# Side-chain chemistry at a nanobody interface with an ArsR family regulator

A protein surface that mixes hydrophobic and charged groups poses a double problem: a binder must cover the nonpolar side chains while replacing the hydrogen bonds that polar neighbours lose when water is displaced. The largely helical site examined here, on an ArsR family transcriptional regulator from Bacteroidota, was such a surface. All structures and effects on binding came from computational prediction, not laboratory measurement.

Target sequence: MELLEVIKSLSNETRLNILKWLKDPYAHFPKEELSEEALELGVCVSDIAKKAGMSVPTVSDYLKTMAVANILIATRRGQWTYYKRNEQLLQELAMHIKNVL

Starting nanobody: QVQLVESGGGSVQAGGSLRLSCAASGKTSSIYAMGWFRQAPGKEREGVAALARLSGITYYADSVKGRFTVSLDNAKNTVYLQMNSLKPEDTALYYCAATTTFTVRKLSPSEYDYWGQGTQVTVSA

Co-folded model of the target and the binder:
């Protein structure tokens, strides 16, 4: 995937907010909605949609776009899909922006 | 513009260790990432370990985490794969690869432009 497509995956305010929220789930999501799986796997689609104040299909499309770009890691457990930040890729992107671009 | 030469393959018994080397030449300053890939007979080529040159960040397939270590000697433009606790399942032709562009999936063969000839690793039970 080319760098431009990765940058485009972050190209709206909601997607940027999702990254912020997933950086510290305990600061942004109700504690009772965060299972042990949430610590390991991230936050499920429905909770992210609730936080965003948006429909599940719309937020799911955002999350899928970000996962295709490898900005988020998706994990399916049963009927739920969890998303967390890909911290290694985000660190490389920041380094690339600073030192190459 | 980048040439890669692997060495260090061979045969070992299960539980043994091998160290692979990949010397890069040509326009090596343009290399963004280097990686190790393997292909067993009848299987698709798969990513094993990779390293981003500027950041030093390393990536590992789940099947080799804790057993294999990728490292880079920038002065020699050489990437290494230290393979410990080898299993018969690790038997494959091992390839070194390099890319000069930003990559989002360091263990995906499709993101690499330059390839070595491969070195055989055989692990007997």
């Amino acid at each position: 995937m080319e760098l431009l497509e990765v940058i485009k995956s972050l190209s709206n305010e909601t997607r940027l907010n999702i990254l912020k929220w997933l950086k510290d789930p305990y600061a942004h999501f109700p504690k009772e909605e965060l299972s042990e799986e949430a610590l390991e796997l991230g936050v499920c689609v429905s909770d992210i949609a609730k936080k965003a104040g948006m429909s599940v299909p719309t937020v799911s499309d955002y999350l899928k776009t970000m996962a295709v770009a490898n900005i988020l890691i998706a994990t399916r457990r049963g009927q739920w899909t969890y998303y967390k930040r890909n911290e290694q890729l985000l660190q490389e992107l920041a380094m690339h922006i600073k030192n190459v671009l | 513009q980048v040439q890669l030469v692997e060495s260090g393959g061979g045969s070992v018994q299960a539980g043994g260790s091998l160290r692979l080397s990949c010397a890069a030449s040509g326009k090596t300053s343009s290399i963004y990432a280097m990686g190790w890939f393997r292909q067993a007979p009848g299987k698709e080529r798969e990513g094993v370990a990779a390293l981003a040159r500027l950041s030093g960040i390393t990536y590992y397939a789940d099947s080799v985490k804790g057993r294999f270590t990728v490292s880079l000697d920038n002065a020699k433009n050489t990437v290494y794969l230290q393979m410990n606790s080898l299993k018969p399942e690790d038997t494959a032709l091992y390839y070194c690869a390099a890319t000069t562009t930003f990559t989002v999936r360091k263990l995906s063969p499709s993101e690499y432009d330059y390839w070595g000839q491969g070195t055989q690793v055989t692990v007997s039970a």

Residues are numbered sequentially along each chain, without an antibody numbering scheme. Each candidate carried substitutions in the nanobody and was compared with the incumbent, the best design up to that point.

## Glutamate in place of Phe102

Phe102, in CDR3, lay against target Leu3, Leu89, Glu92, Leu93 and His96. The candidate was predicted to bind more weakly and was discarded. No reliable pose emerged, but a carboxylate would probably be costly among leucines and beside another glutamate.

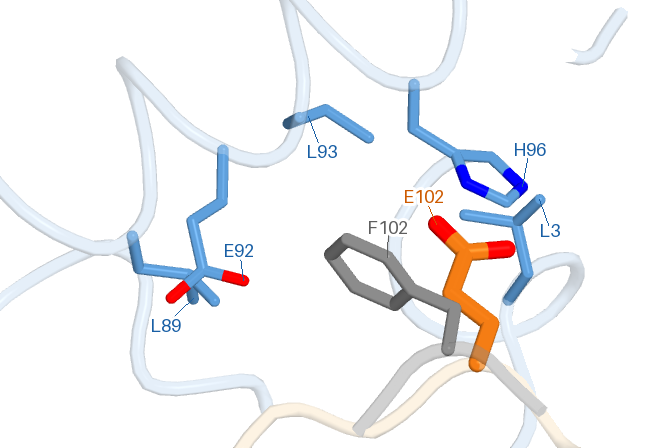
Glutamate in place of Phe102, overlaid on the earlier pose near target Leu3, Leu89, Glu92, Leu93 and His96, with the old side chain gray, the new orange and target residues blue. Dashes in these pictures mark polar contacts in a single prediction; a bond that most other predictions lack is treated as absent in the text.

## Tryptophan in place of Phe102

This substitution enlarged the ring facing the same leucine-rich patch. Predicted affinity was lower, so the starting design remained the incumbent. The pose was uncertain; the indole may have fitted poorly among these neighbours.

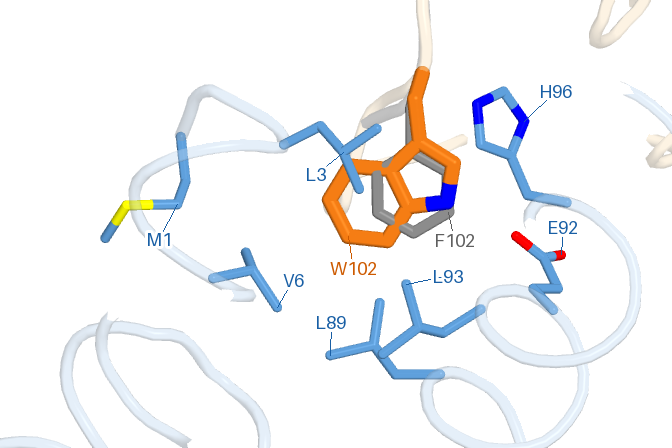
Tryptophan in place of Phe102, near target Leu3, Leu89, Leu93 and His96.

## Serine in place of Ala52, tryptophan in place of Phe102, threonine in place of Val104

Ala52, in CDR2, grazed target Glu92, and Phe102 covered the leucine patch. Val104, in CDR3, touched target Leu89 and hydrogen-bonded through its backbone to Asn70. This candidate was predicted to bind more tightly and became the incumbent.

Ser52 hydrogen-bonded to Glu92, as did binder Ser55, while Trp102 retained the phenylalanine's partners. Thr104 kept the Asn70 bond, bonded to the target's Met1 backbone and contacted Met1 and Val6. The added hydroxyls plausibly satisfied polar groups around the patch. Since tryptophan alone had lowered predicted affinity, the gain apparently required one or both accompanying substitutions.

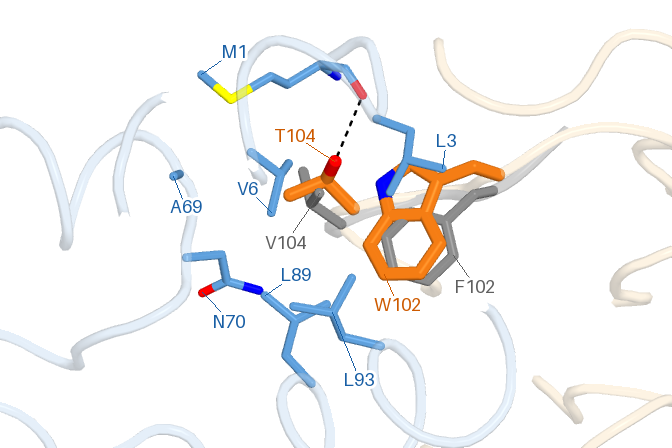
Tryptophan in place of Phe102 and threonine in place of Val104, near target Met1, Leu3, Val6, Asn70 and Leu89.

## Phenylalanine in place of Tyr59

Tyr59, in CDR2, rested against target Gln88 and Glu92 and hydrogen-bonded to the latter. Predicted binding was much weaker, and tyrosine stayed. Although the complex could not be modelled reliably, only the hydroxyl had been removed, suggesting that its bond to the carboxylate mattered.

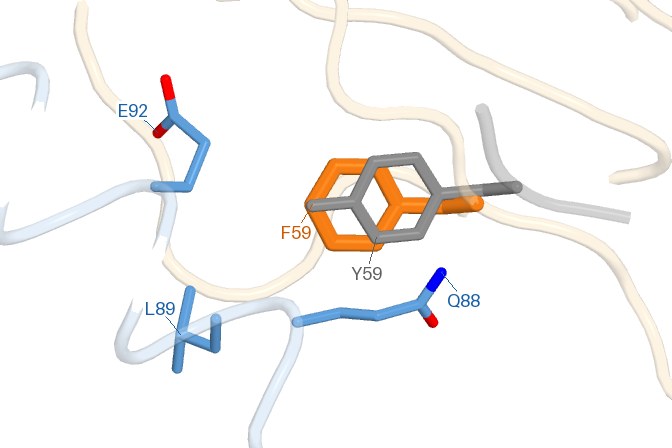
Phenylalanine in place of Tyr59, near target Gln88, Leu89 and Glu92.

## Aspartate in place of Tyr32

From CDR1, Tyr32 also hydrogen-bonded to target Glu92. The candidate was predicted to bind far worse and was dropped. Its placement was unresolved, but exchanging a donor for a negative charge near Glu92 would be expected to cause repulsion.

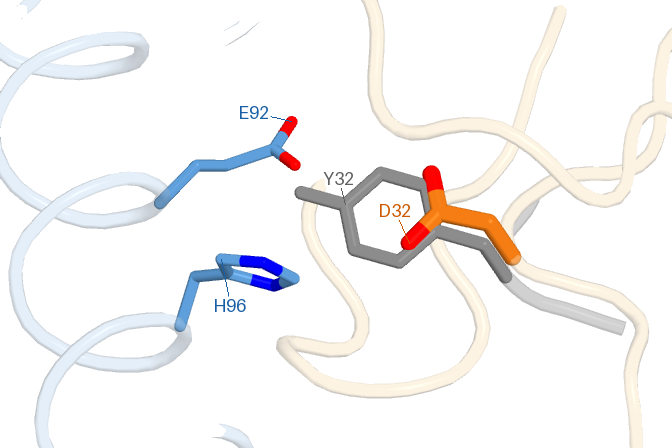
Aspartate in place of Tyr32, near target Glu92 and His96.

## Asparagine in place of Ser52, histidine in place of Thr104, arginine in place of Lys106

Ser52 hydrogen-bonded to target Glu92, Lys106 of CDR3 formed a salt bridge with it, and Thr104 engaged Met1, Val6 and Asn70. Predicted affinity was much lower, leaving the incumbent unchanged. No dependable pose was obtained. All three replacements were larger, so crowding was possible, though none could be singled out.

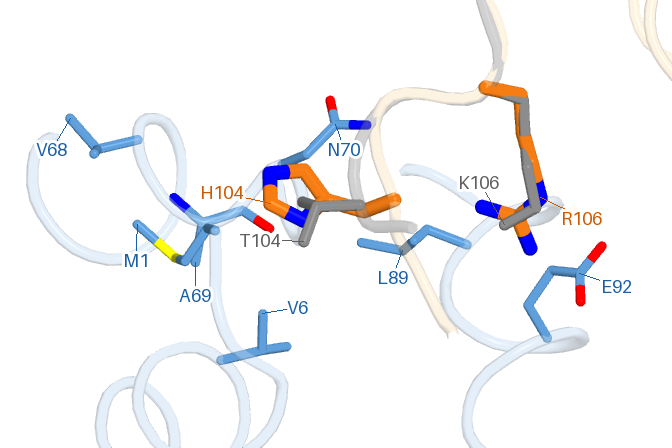
Histidine in place of Thr104 and arginine in place of Lys106, overlaid on the earlier pose near target Met1, Val6, Asn70 and Glu92.

## Methionine in place of Tyr59

Here a flexible thioether replaced the phenol that contacted target Gln88 and Glu92. The candidate was predicted to bind far more weakly and was set aside. Its geometry was uncertain, but methionine, like phenylalanine, cannot donate a side-chain hydrogen bond to Glu92, a likely common cause.

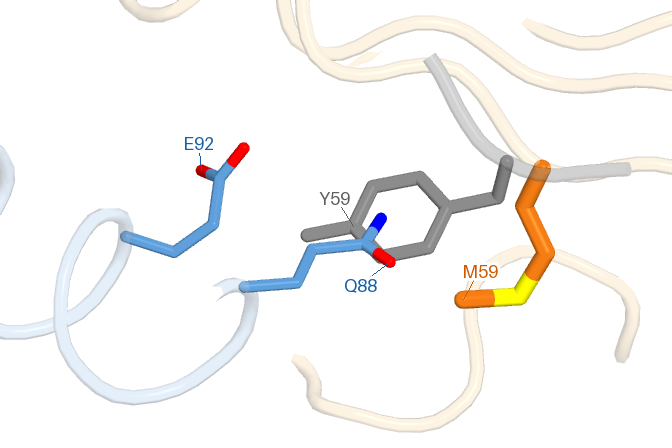
Methionine in place of Tyr59, near target Gln88 and Glu92.

## Glycine in place of Ser52, arginine in place of Ser55, serine in place of Thr104

Both CDR2 serines hydrogen-bonded to target Glu92, Ser55 also touched Met95, and Thr104 lay against Met1 and Val6. Predicted binding was considerably weaker, and the incumbent stood. With no trustworthy pose, the lost serine hydroxyls, the arginine's bulk and the missing threonine methyl all remained possible explanations.

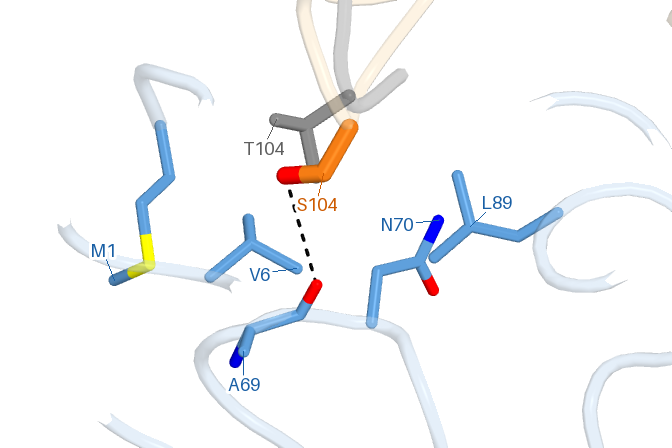
Serine in place of Thr104, near target Met1, Val6 and Asn70.

## Phenylalanine in place of Trp102, valine in place of Thr104, aspartate in place of Arg105

Trp102 covered the leucine patch and Thr104 met the target's N-terminus. Arg105, in CDR3, hydrogen-bonded to target Asn70 and the backbone of Ala67 and Val68. The candidate was predicted to bind much worse and was not retained.

No convincing pose resulted. Phenylalanine and valine had both been accommodated in the starting design, which cast suspicion on aspartate, a residue unable to donate side-chain bonds to backbone carbonyls. That substitution was not tested alone.

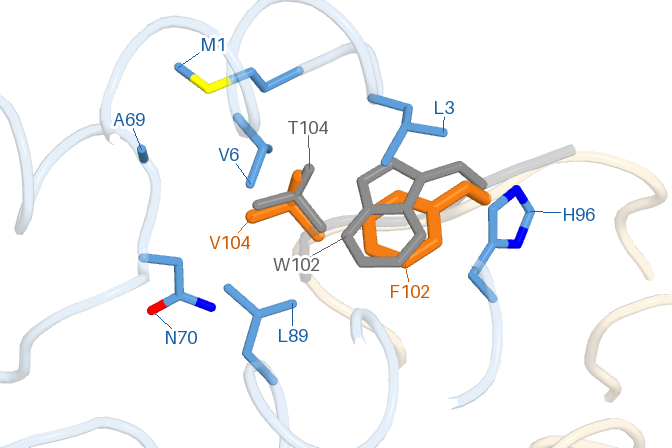
Phenylalanine in place of Trp102 and valine in place of Thr104, near target Met1, Leu3, Val6, Asn70 and Leu89.

## Isoleucine in place of Leu54

Leu54, in CDR2, leaned against target Asn99. With its isomer, predicted affinity was much higher, and this candidate became the incumbent.

Ile54 contacted target Val100 and hydrogen-bonded to Asn99 through its backbone. Binder Tyr32 exchanged its Glu92 bond for hydrogen bonding and packing with target His96, while Lys106 settled against Glu92. Branching at the β-carbon may have seated the loop better against the end of the target helix.

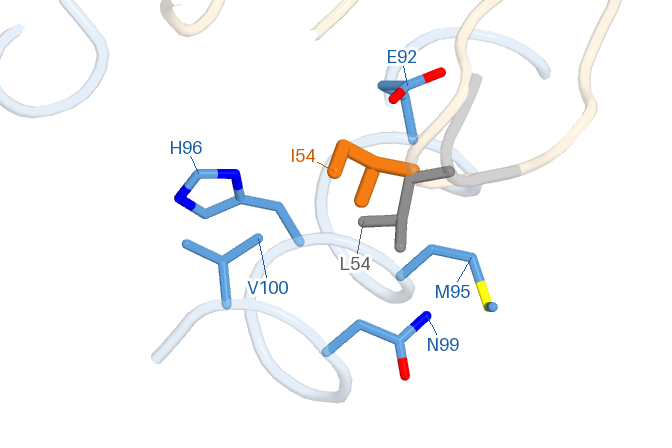
Isoleucine in place of Leu54, near target Met95, His96, Asn99 and Val100.

## Serine in place of Ile54, phenylalanine in place of Trp102, alanine in place of Lys106

Ile54 engaged target Asn99 and Val100, Trp102 spanned the leucine patch, and Lys106 adjoined Glu92. The candidate was predicted to bind much more weakly and was discarded.

Ser54 kept the backbone bond but lost Val100, Phe102 lost Leu89, and Ala106 made no persistent contact. Reduced packing probably outweighed new hydrogen bonds elsewhere, although the three contributions could not be separated.

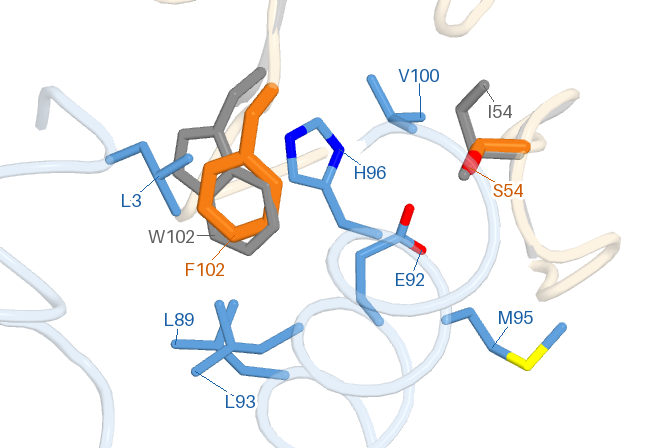
Phenylalanine in place of Trp102 and serine in place of Ile54, near target Leu3, Leu89, His96 and Val100.

## Valine in place of Ile54, leucine in place of Thr58, valine in place of Thr99

Ile54 met target Asn99 and Val100, and the backbone of Thr58, in CDR2, bonded to Gln88. Binder Thr99, in CDR3, had no lasting target contact. Predicted binding was stronger, and all three substitutions were carried forward.

The contacts did not explain the gain: Val54 and Leu58 preserved their predecessors' interactions, and binder Val99 still had no steady partner. Valine did retain the nonpolar β-branch at position 54.

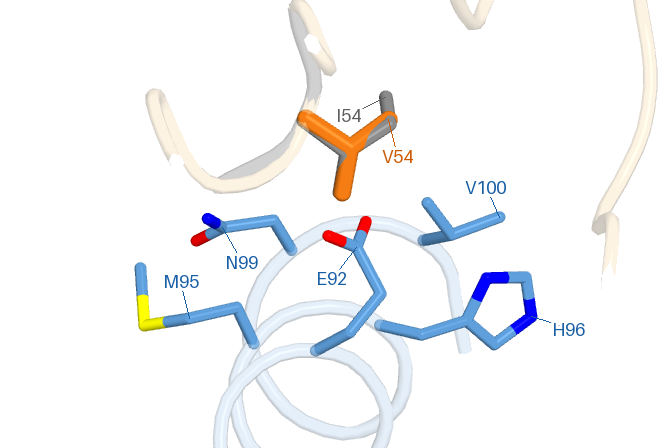
Valine in place of Ile54, near target Met95, His96, Asn99 and Val100.

## Serine in place of Val54, methionine in place of Leu58, arginine in place of Lys106

Val54 contacted target Asn99 and Val100, Leu58 held the backbone bond to Gln88, and Lys106 lay against Glu92. Predicted affinity was far lower, so the incumbent was kept.

Met58 preserved the backbone bond, and Glu92 gained a hydrogen bond from Ser54 and a salt bridge from Arg106. However, the Val100 contact vanished and binder Ile57 drew away from Gln88. The extra polar bonds apparently did not compensate for lost packing.

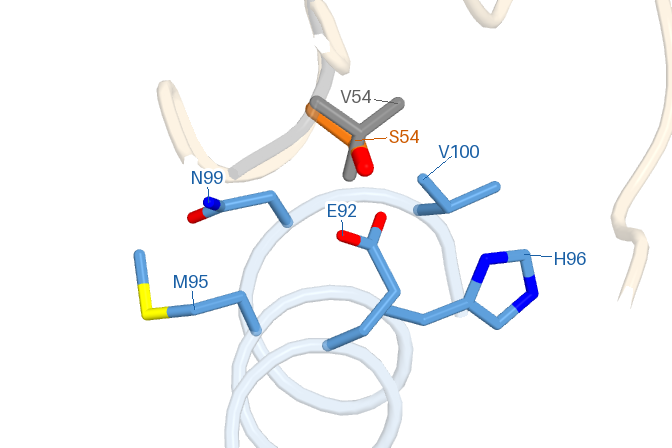
Serine in place of Val54, near target Glu92, Asn99 and Val100.

## Leucine in place of Tyr32, alanine in place of Ser55, leucine in place of Glu111

Tyr32 engaged target His96, Ser55 bonded to Glu92 and touched Met95, and Glu111 of CDR3 only brushed Met1. The candidate was predicted to bind far worse and was dropped.

Leu32 scarcely reached His96, Ala55 kept its packing without the hydrogen bond, and Leu111 remained marginal. The backbone bonds from Val54 and Leu58 also disappeared, suggesting that the lost hydroxyls had helped position CDR2.

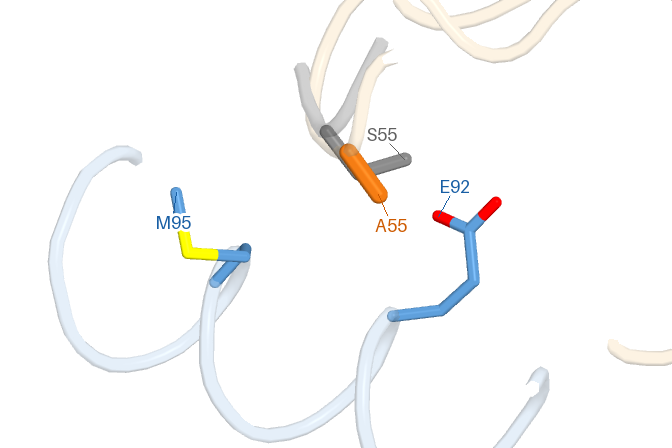
Alanine in place of Ser55, near target Glu92 and Met95.

## Glutamine in place of Tyr32, serine in place of Ile57, asparagine in place of Tyr59

Tyr32 lay against target His96, Ile57 of CDR2 covered Gln88, Gln91 and Glu92, and Tyr59 engaged Gln88 and Glu92. Predicted binding was much weaker, and the incumbent remained.

Gln32 still bonded to His96 but no longer packed there, while Ser57 and Asn59 made only glancing contacts. Even this polar helix face seemed to need side chains large enough to cover it.

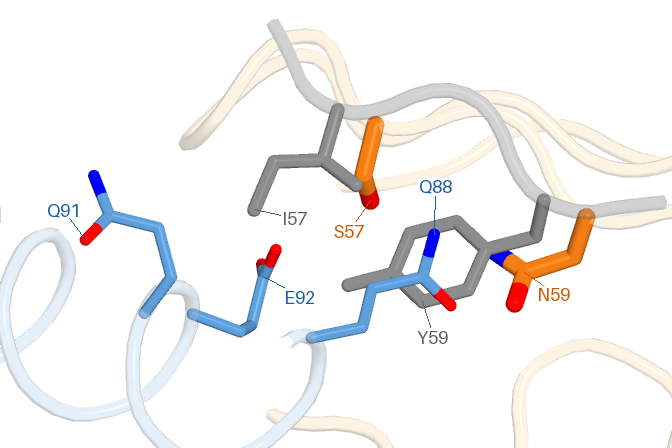
Serine in place of Ile57 and asparagine in place of Tyr59, near target Gln88, Gln91 and Glu92.

## Tyrosine in place of Thr104

Thr104 sat among target Met1, Val6 and Asn70. Tyrosine gave a much lower predicted affinity and was not adopted. The pose was unreliable, but a ring may be too large here, consistent with the earlier histidine-containing candidate.

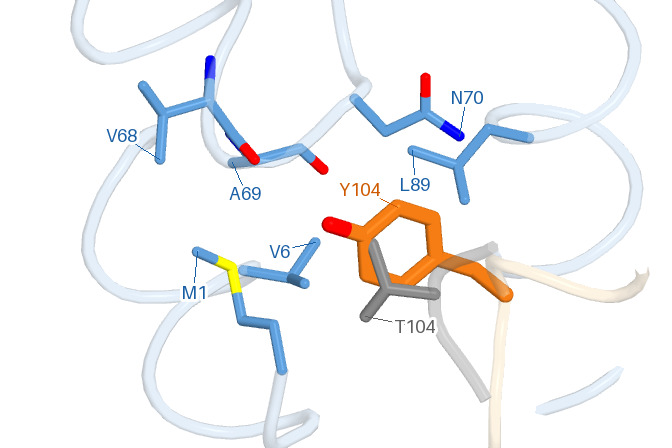
Tyrosine in place of Thr104, overlaid on the earlier pose near target Met1, Val6, Asn70 and Leu89.

## Alanine in place of Ser52, leucine in place of Val54, phenylalanine in place of Trp102

These substitutions restored starting residues where Ser52 bonded to target Glu92, Val54 met Asn99 and Val100, and Trp102 covered the leucines. The candidate was predicted to bind far more weakly and was discarded.

Phe102 kept the same partners, but Ala52 lost the hydrogen bond, Leu54 only skimmed the target, and binder Tyr32 returned from His96 to Glu92. The arrangement introduced with isoleucine appeared to have been undone.

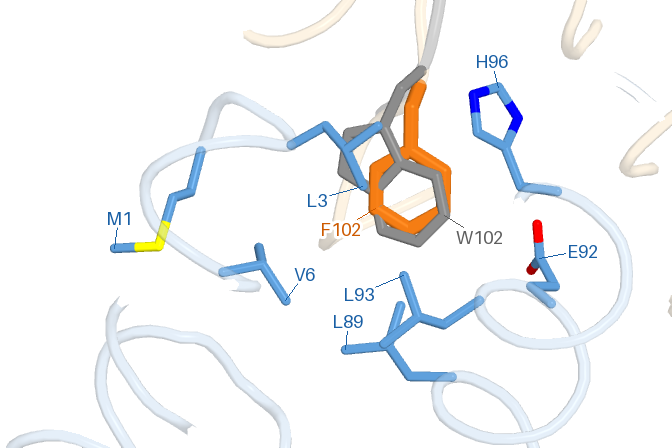
Phenylalanine in place of Trp102, near target Leu3, Leu89, Leu93 and His96.

## Threonine in place of Val54, glutamine in place of Ser55, lysine in place of Arg105

Val54 contacted target Asn99 and Val100, Ser55 engaged Glu92 and Met95, and Arg105 bonded to the Ala67 and Val68 backbone. Predicted binding was far weaker, and nothing was carried forward. No credible pose was available; added polarity at 54, added length at 55 or loss of the guanidinium could each have contributed.

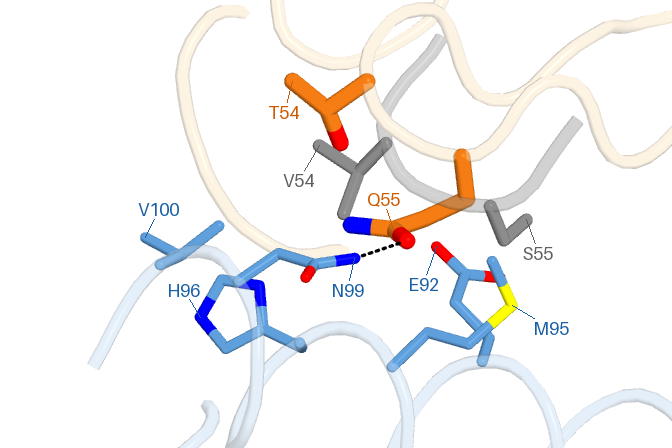
Glutamine in place of Ser55 and threonine in place of Val54, near target Glu92, Met95, Asn99 and Val100.

## Leucine in place of Lys106

Lys106 lay alongside target Glu92. The candidate was predicted to bind much worse, leaving the incumbent in place.

Leu106 made no sustained contact, and binder Thr104 and Arg105 lost target Val6 and Ala67, respectively. Lysine's reach and positive charge probably suited the acidic neighbour and steadied CDR3.

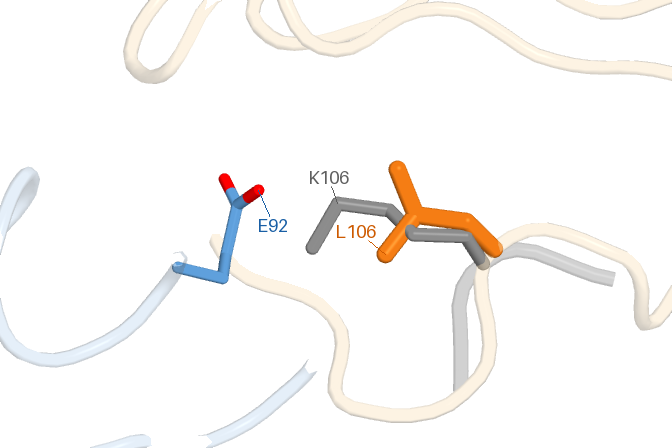
Leucine in place of Lys106, near target Glu92.

## The final design

The best design carried Ser52, Val54, Leu58, Val99, Trp102 and Thr104. It was predicted to bind much more tightly than the starting nanobody, and its interface was modelled with confidence.

Final sequence: QVQLVESGGGSVQAGGSLRLSCAASGKTSSIYAMGWFRQAPGKEREGVAALSRVSGILYYADSVKGRFTVSLDNAKNTVYLQMNSLKPEDTALYYCAAVTTWTTRKLSPSEYDYWGQGTQVTVSA

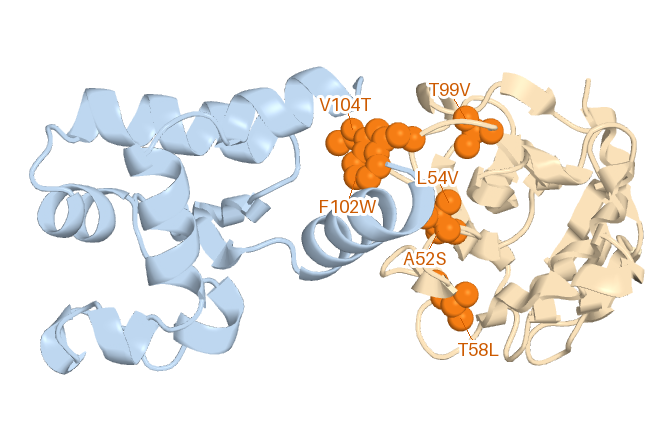
The final complex, with the target pale blue, the binder pale orange and side chains differing from the start as orange spheres.

## What the predictions favored at this site

The predictions favored surrounding target Glu92 with hydroxyl donors from binder Ser52, Ser55 and Tyr59, with Lys106 alongside. Tyr59 and Lys106 had the most direct support, from single substitutions. Beside this polar cluster, the target's leucine patch suited an aromatic residue at binder position 102, although tryptophan was favored only together with Ser52 and Thr104.

At the margins, the models preferred a nonpolar β-branched residue at 54 against target Val100, Tyr32 against His96, and Ile57 across Gln88 and Gln91. Compact Thr104 suited the target's N-terminus, and Arg105 supplied donors to its Ala67 and Val68 backbone. The evidence for positions 52, 55, 57 and 105 came only from combined substitutions.

The predictions disfavored acidic residues near Glu92, loss of the Tyr59 hydroxyl, rings at 104, leucine at 106, and additional polar bonds gained at the expense of packing.